Student: Which surface of the target does the binder cover?

Tutor: A mostly helical face, where aromatic and aliphatic side chains lie among charged ones, most of them acidic. The target is a DUF3072 domain-containing protein from Rhodobacterales, possibly just one domain of it, and the binder is a nanobody. All structures and outcomes here are computed predictions, not measurements.

Student: The target sequence is: MPPVFSTIRPTTINGKDHTMTLEQSIDLAELQADIAFDAYLAAFDEDAHPELLDSLETEALIARSRYDDLRNQGLGH

The starting nanobody is: QLQLQESGPGLVKPSETLSLTCTVSGGSISSSYTRNGWIRQPPGKGLEWIGHIYSSGTPLYNPSLENRVTISVDTSKNQFSLKLSSVTAADTAVYYCARRTLDRRTRTPIYYRGQGTLVTVSS

The two are predicted to dock like this:
Amino acid sequence: MPPVFSTIRPTTINGKDHTMTLEQSIDLAELQADIAFDAYLAAFDEDAHPELLDSLETEALIARSRYDDLRNQGLGH
Amino acid sequence: QLQLQESGPGLVKPSETLSLTCTVSGGSISSSYTRNGWIRQPPGKGLEWIGHIYSSGTPLYNPSLENRVTISVDTSKNQFSLKLSSVTAADTAVYYCARRTLDRRTRTPIYYRGQGTLVTVSS
Repeated sequence: MPPVFSTIRPTTINGKDHTMTLEQSIDLAELQADIAFDAYLAAFDEDAHPELLDSLETEALIARSRYDDLRNQGLGH
Repeated sequence: QLQLQESGPGLVKPSETLSLTCTVSGGSISSSYTRNGWIRQPPGKGLEWIGHIYSSGTPLYNPSLENRVTISVDTSKNQFSLKLSSVTAADTAVYYCARRTLDRRTRTPIYYRGQGTLVTVSS
């Protein structure tokens, strides 16, 4: 039996689990932004190399921007 | 209110070292989650990032300039500085000091920039 590698599908979910609402997209983007931001804070507190700090800061700002964009779409409703 | 102010000579001779200082007022240069640095704008051109230094004292430089640039911090004076060696006319630009703080509470960036100072490289 071949392994379901890196693309593990939740085989027990119905078709609705493959469709995200705007509200679900906002919640996921917020979680992703919080994780990225916390990774930056931790690396900063550990005096990480500047290349890593720049990379983590950039990723946190990109994730925050994605969240802000989605949230602004929701407020427009 | 936090402010940044550039100071230093406006005229530098070719082959010499350009030296600028940025004084931070209304806040600490050593604040957590903060980086301070330098950007420049040559006449008629876009902004060019020079480099920045984290409050831990760890610098990062634009690779095109890194063998000529030094950014350092003087915590006792609440200042950070730029030295750019071996200047040519191509280094004539308006130089800005800049700072970015990631606010832990709001999880958003706060940007600060000085008014800028023109440095002319000329004989």

How are they numbered?

Tutor: Sequentially along each chain, without an antibody numbering scheme. Every swap is in the binder, and each mutant is compared with the working design, meaning the best so far. We begin with the starting nanobody, which has no reliable placement on the target.

Student: What happens with Y54H in CDR2, plus R100S and P109Y in CDR3?

Tutor: This mutant ranks worse and is dropped. Neither it nor the start docks convincingly, so there are no trustworthy contacts to explain the difference.

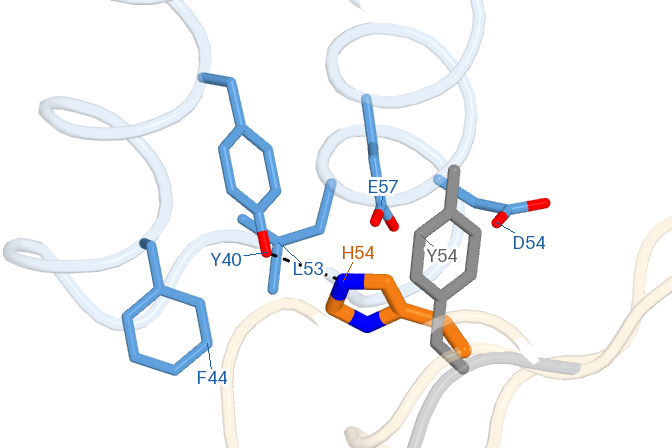
Y54H near target Y40, F44, L53, D54 and E57, with the old binder laid onto the new pose, the old side chain gray, the new one orange and target residues blue. Throughout, dashed lines are the polar contacts of just the one model drawn; the description keeps to bonds found in a majority of the models.

Student: And Y54W and S55Y in CDR2, with R100Y?

Tutor: Together they are expected to hurt, so we keep the start. The placement remains uncertain with these aromatic side chains, and no single swap can be blamed.

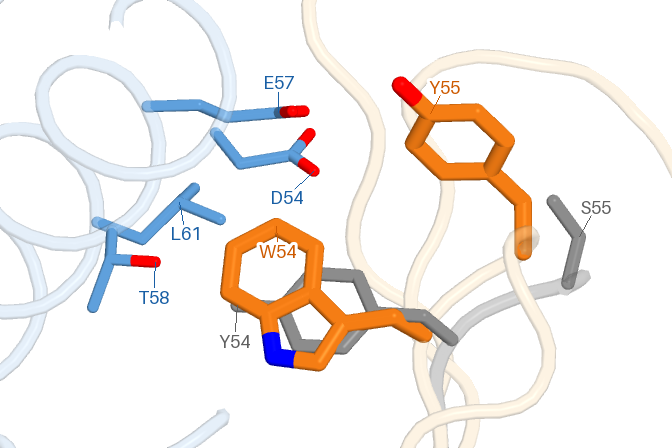
Y54W and S55Y near target D54, E57, T58 and L61, with the old binder laid onto the new pose.

Student: What about T108D alone, in CDR3?

Tutor: It is predicted to bind more tightly and becomes the working design. The binder now takes a definite position, with its D108 forming a salt bridge to target R64. Threonine is neutral, so the new negative charge plausibly anchors the loop at a basic spot on a largely acidic face.

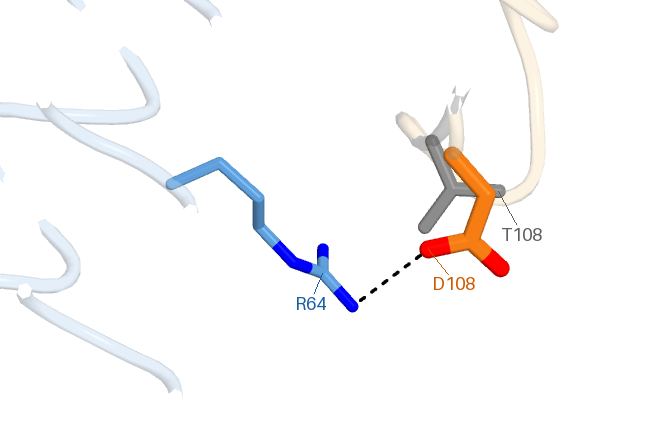
T108D beside target R64.

Student: How does S32K in CDR1 fare with L60M in CDR2 and P109L?

Tutor: The modelled interaction gets weaker, and the mutant is set aside. In the working design, S32 grazes target F44, L60 lies against target E51 and D54, and P109 rests on target L61. The mutant cannot be placed reliably, which leaves the responsible swap unclear.

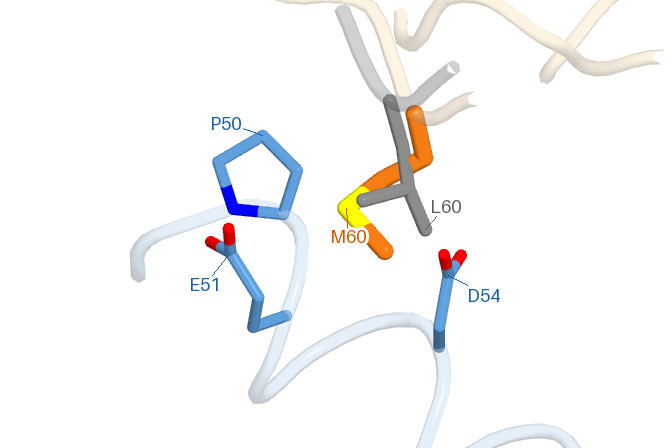
L60M near target P50, E51 and D54.

Student: What does Y54L do by itself?

Tutor: It is predicted to diminish binding sharply, so tyrosine stays. Binder Y54 nestles against target Y40, F44, L53 and D54, and hydrogen bonds to target D54 and E57. With leucine, the docking becomes uncertain. Leucine is hydrophobic but has neither ring nor hydroxyl, suggesting that hydrophobicity alone is not enough here.

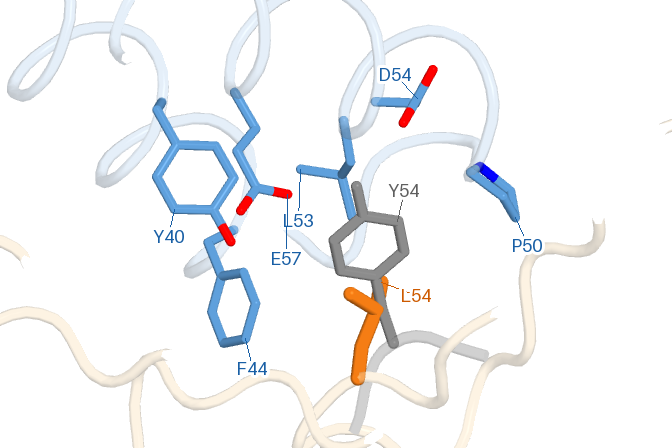
Y54L among target Y40, F44, P50, L53, D54 and E57.

Student: Suppose we pair S31E in CDR1 with T58S in CDR2.

Tutor: That pair ranks far worse and is not kept. Beforehand, binder S31 brushes target F44 and binder T58 sits against target P50; afterwards there is no dependable pose. An added glutamate might be repelled by the acidic surface, but this mutant cannot separate the swaps.

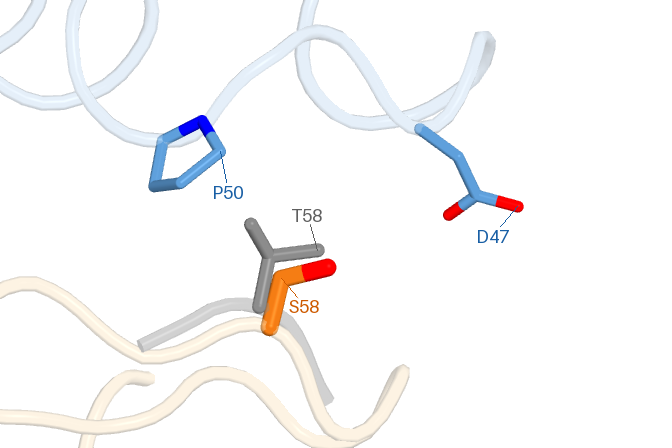
T58S near target D47 and P50.

Student: What about S32M and T34L in CDR1, together with Y54W?

Tutor: They are expected to hurt badly, and the working design stands. Binder S32 only skims target F44, and binder T34 skims target Y40 and F44, whereas binder Y54 is closely engaged. Tryptophan may be too bulky for that site, though with three swaps and no settled pose, that is only a guess.

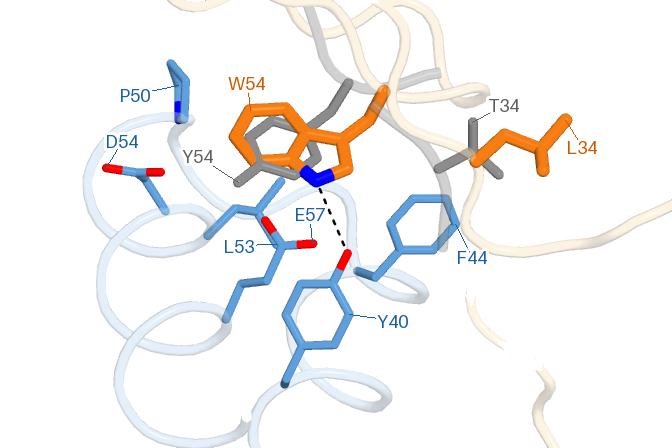
Y54W and T34L near target Y40, F44, P50, L53, D54 and E57.

Student: And I29V and R35Y in CDR1, with P109L?

Tutor: This mutant is predicted to bind much more tightly, and all three swaps carry forward. Binder position 29 has no consistent contact before or after. Binder R35 had a salt bridge to target E57, and the tyrosine instead hydrogen bonds to that glutamate and lies against it. Where binder P109 reached only target L61, leucine spreads across target F37, Y40, A60 and L61, a hydrophobic patch suited to its branched side chain.

The interface shifts elsewhere too. Binder L102 gains target L41 and F44, while binder Y54 gains target P50 but gives up target Y40 and its hydrogen bond to target E57. Binder H52 loses its hydrogen bond to target D54. Broader hydrophobic contact plausibly drives the gain, but no swap earns sole credit, especially as P109L also appears in an earlier mutant that ranks worse.

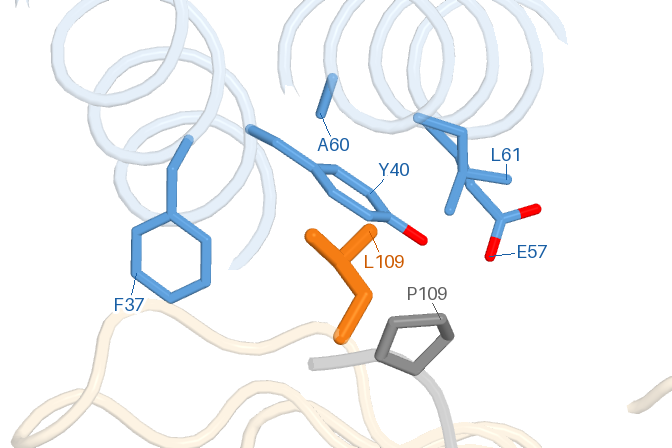
P109L among target F37, Y40, E57, A60 and L61.

Student: How about N36W in CDR1 with D108N?

Tutor: The modelled interaction gets much weaker, so neither stays. Binder N36 has no regular contact, while binder D108 pairs with target R64, and the mutant has no clear placement. Asparagine keeps roughly the shape of aspartate without the charge, so losing the salt bridge is a likely cause. The tryptophan could also disturb the binder itself.

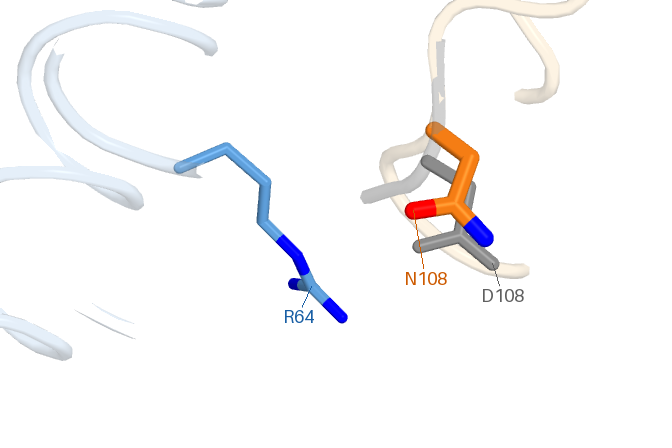
D108N beside target R64.

Student: What comes of S32K with P59T, which is in CDR2?

Tutor: The pair is predicted to boost binding and joins the working design. Binder S32 has no lasting contact by this stage, and the lysine just reaches target D45. Binder position 59 grazes target P50 either way. A positive charge near an acid may help, as may freeing the backbone from proline, but such faint contacts explain little.

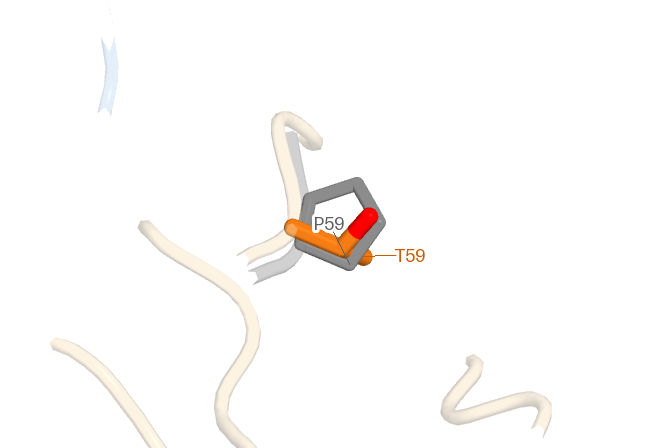
P59T, with no target residue close enough to be drawn.

Student: And L102F alone, in CDR3?

Tutor: It ranks far worse, so leucine remains. Binder L102 fits against target F37, Y40, L41 and F44, whereas phenylalanine keeps only F37 and L41. Binder T58, R100 and R104 also lose their packing against target P50, L61 and L41, respectively. New packing of binder D108 on target R64 and binder L109 on target E57 apparently fails to compensate. The rigid ring probably fits this patch poorly and shifts the binder.

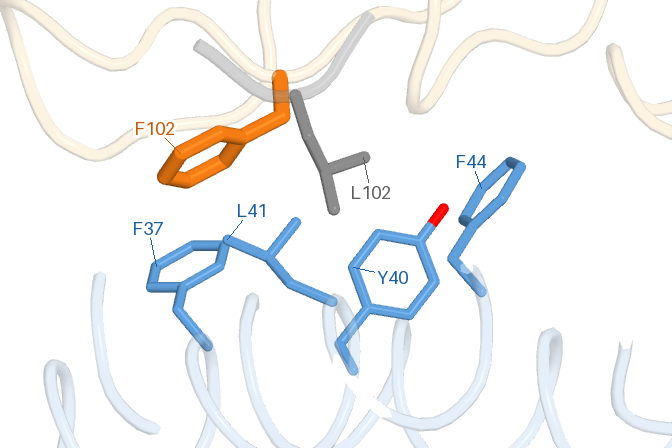
L102F among target F37, Y40, L41 and F44.

Student: What does T34Y do?

Tutor: This mutant is predicted to bind more weakly and is left behind. Threonine and tyrosine both make only glancing contact with target F44, and binder K32 actually settles closer against target D45. The contacts don't account for the decline.

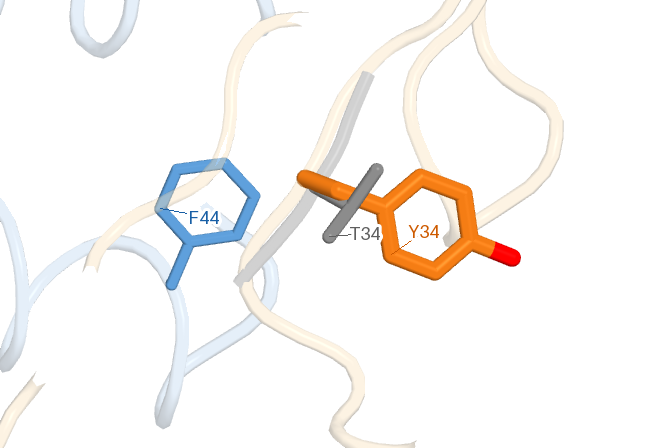
T34Y beside target F44.

Student: What about K32A with D103G in CDR3?

Tutor: They are predicted to diminish binding greatly, and both are discarded. Binder K32 lightly touches target D45 and binder D103 lightly touches target F37, yet the mutant loses its defined pose. Glycine might loosen CDR3, or the lysine's charge might matter more than its contact suggests.

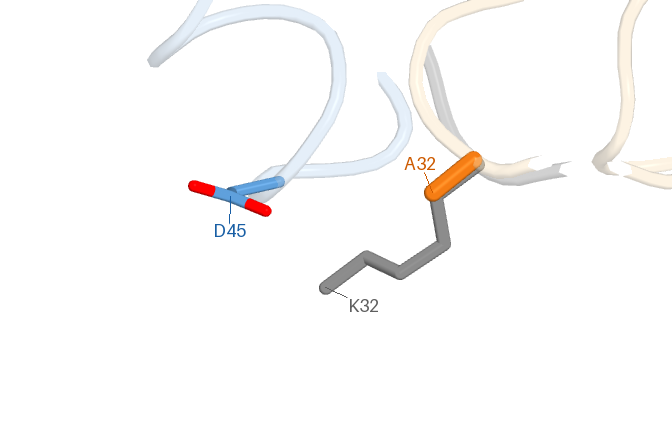
K32A beside target D45, with the mutant laid onto the earlier design's pose.

Student: How does T58S fare on its own?

Tutor: It ranks about the same, so the working design keeps threonine. Serine still sits against target P50, suggesting that the methyl group is dispensable. That casts suspicion on S31E in the earlier pair, although the binder has changed since then.

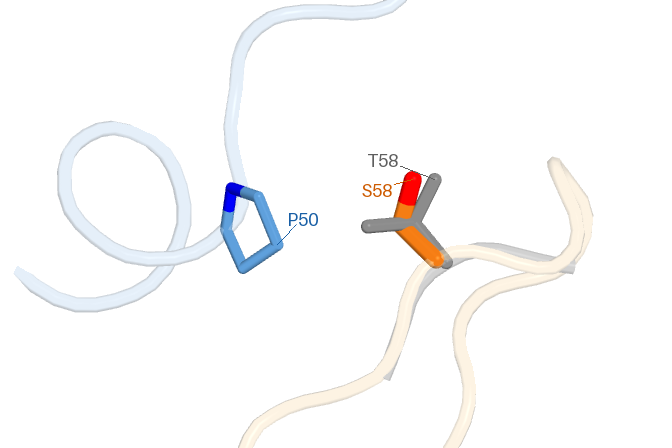
T58S beside target P50.

Student: And T34S, L60R and L102Y together?

Tutor: The modelled interaction gets far weaker, and none carries forward. Binder T34 skims target F44, binder L60 lies along target P50, E51 and D54, and binder L102 occupies the hydrophobic patch. No credible pose survives the swaps. Trouble with a ring at 102 would echo L102F, but the other swaps may contribute, even though arginine looks suited to those acids.

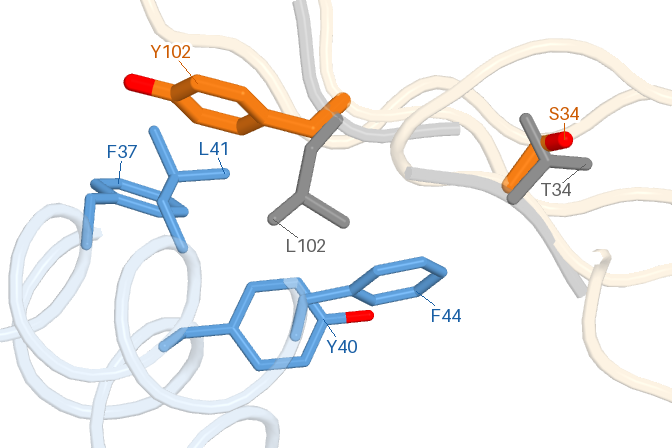
L102Y and T34S near target F37, Y40, L41 and F44.

Student: What happens with Y54F, S55D and L102A?

Tutor: This combination is expected to hurt a great deal and is not adopted. At binder position 54, phenylalanine keeps tyrosine's contacts with target F44, P50 and L53. Binder D55 presses against target F44, which serine only brushed, and binder A102 keeps target F37 and Y40 but loses L41 and F44. Binder R107 gains a hydrogen bond to the backbone of target D34. Alanine may leave the patch underfilled, and a carboxylate against an aromatic ring may be costly, but neither effect is isolated.

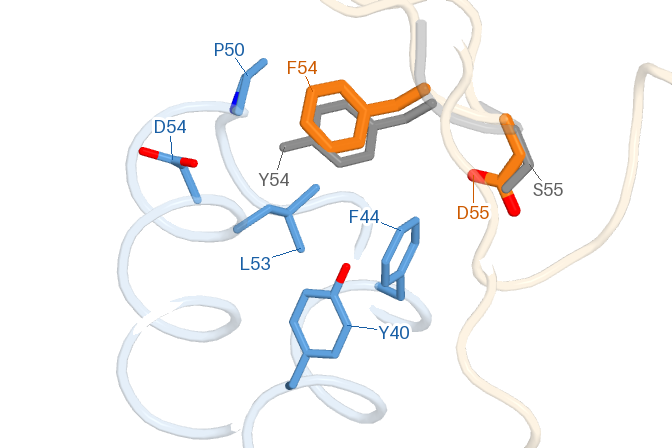
Y54F and S55D near target Y40, F44, P50, L53 and D54.

Student: Suppose T34Y comes with Y35S.

Tutor: That mutant ranks far worse, leaving the working design unchanged. Binder T34 hardly meets target F44, but binder Y35 both lies against target E57 and hydrogen bonds to it. After the swaps, the placement is unreliable. Serine is probably too short to do tyrosine's job, although T34Y is already predicted to hurt by itself.

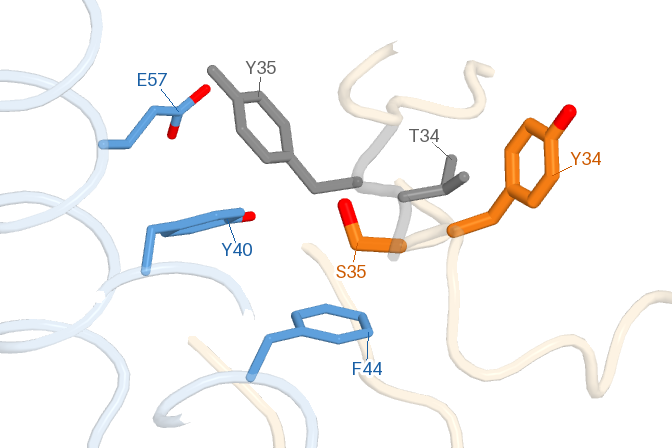
Y35S and T34Y near target Y40, F44 and E57.

Student: What about L109I?

Tutor: Predicted binding is essentially unchanged, and leucine stays. Isoleucine holds on to target F37, Y40 and L61 but not A60, and binder R100 loses contact with target L61. The site seems to accept either branched hydrophobic side chain.

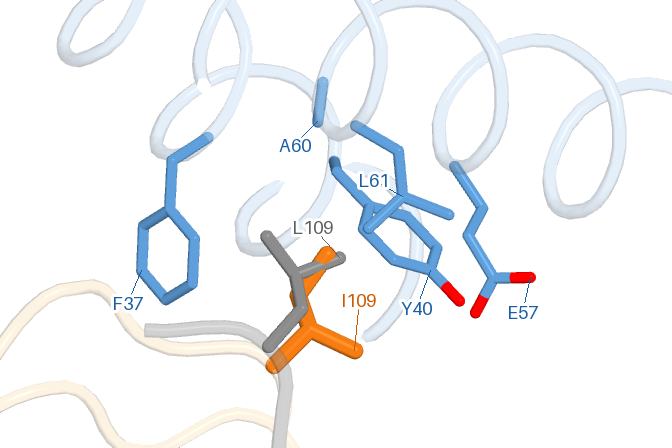
L109I among target F37, Y40, E57, A60 and L61.

Student: And L60N with R100D and R107H in CDR3?

Tutor: The mutant is predicted to bind much more weakly and is dropped. In the working design, R100 forms a salt bridge with target E57 and touches target L61. Binder R107 lies against target D34 and F37, with salt bridges to target D34 and D38, while binder L60 covers target P50, E51 and D54. The mutant has no convincing placement. Reversing one positive charge and largely removing another probably suits these acids poorly, though L60N may share the blame.

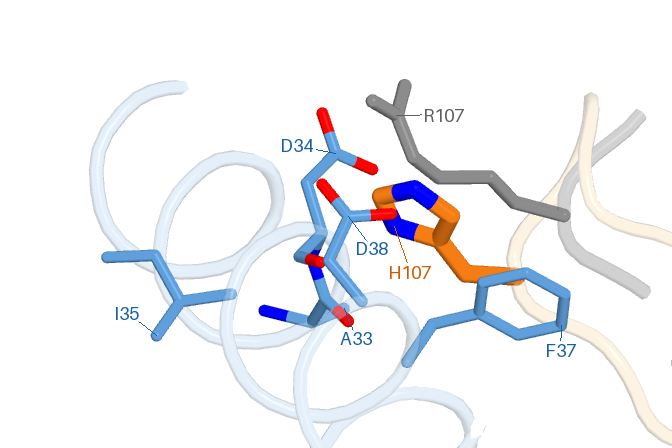
R107H near target A33, D34, I35, F37 and D38, with the mutant laid onto the earlier design's pose.

Student: Which design comes out best overall?

Tutor: The one carrying I29V, S32K, R35Y, P59T, T108D and P109L. It ranks far better than the start and has a confidently predicted interface, though whether it really binds is unknown.

Its sequence is: QLQLQESGPGLVKPSETLSLTCTVSGGSVSSKYTYNGWIRQPPGKGLEWIGHIYSSGTTLYNPSLENRVTISVDTSKNQFSLKLSSVTAADTAVYYCARRTLDRRTRDLIYYRGQGTLVTVSS

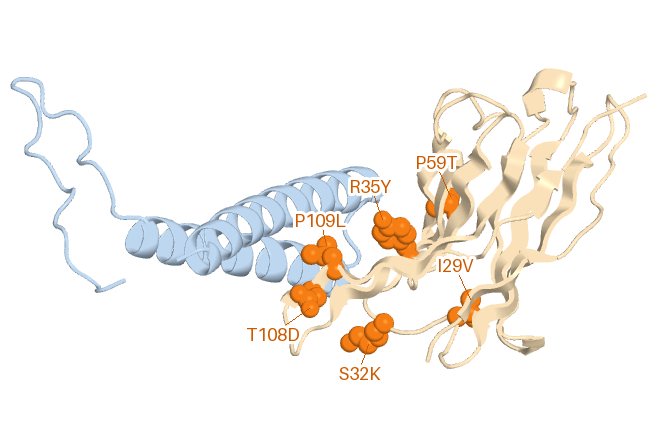
The whole final complex, with the target pale blue, the binder pale orange and the side chains that differ from the start as orange spheres.

Student: So what does this target want from a binder?

Tutor: The predictions favor well-fitted aliphatic side chains in CDR3, covering target F37, Y40, L41, F44 and L61. That means leucine at binder position 102, and leucine or isoleucine at 109. They also favor binder tyrosines at 54, against target F44, P50 and L53, and at 35, hydrogen bonded to target E57. Threonine or serine at binder 58 and leucine at 60 cover target P50. Binder Y33 lies on target L41, F44 and D45 and hydrogen bonds to D45, and binder R104 meets target L41, though no mutant tests either position.

Around that core, the predictions favor matched charges: binder D108 for target R64, binder R100 for target E57, and binder R107 for target D34 and D38. Single swaps argue against phenylalanine at binder 102, leucine at 54 and tyrosine at 34. Combined swaps suggest, less firmly, that a binder should avoid shrinking its residues 35 or 102, adding acids at 31 or 55, or giving up those matched charges.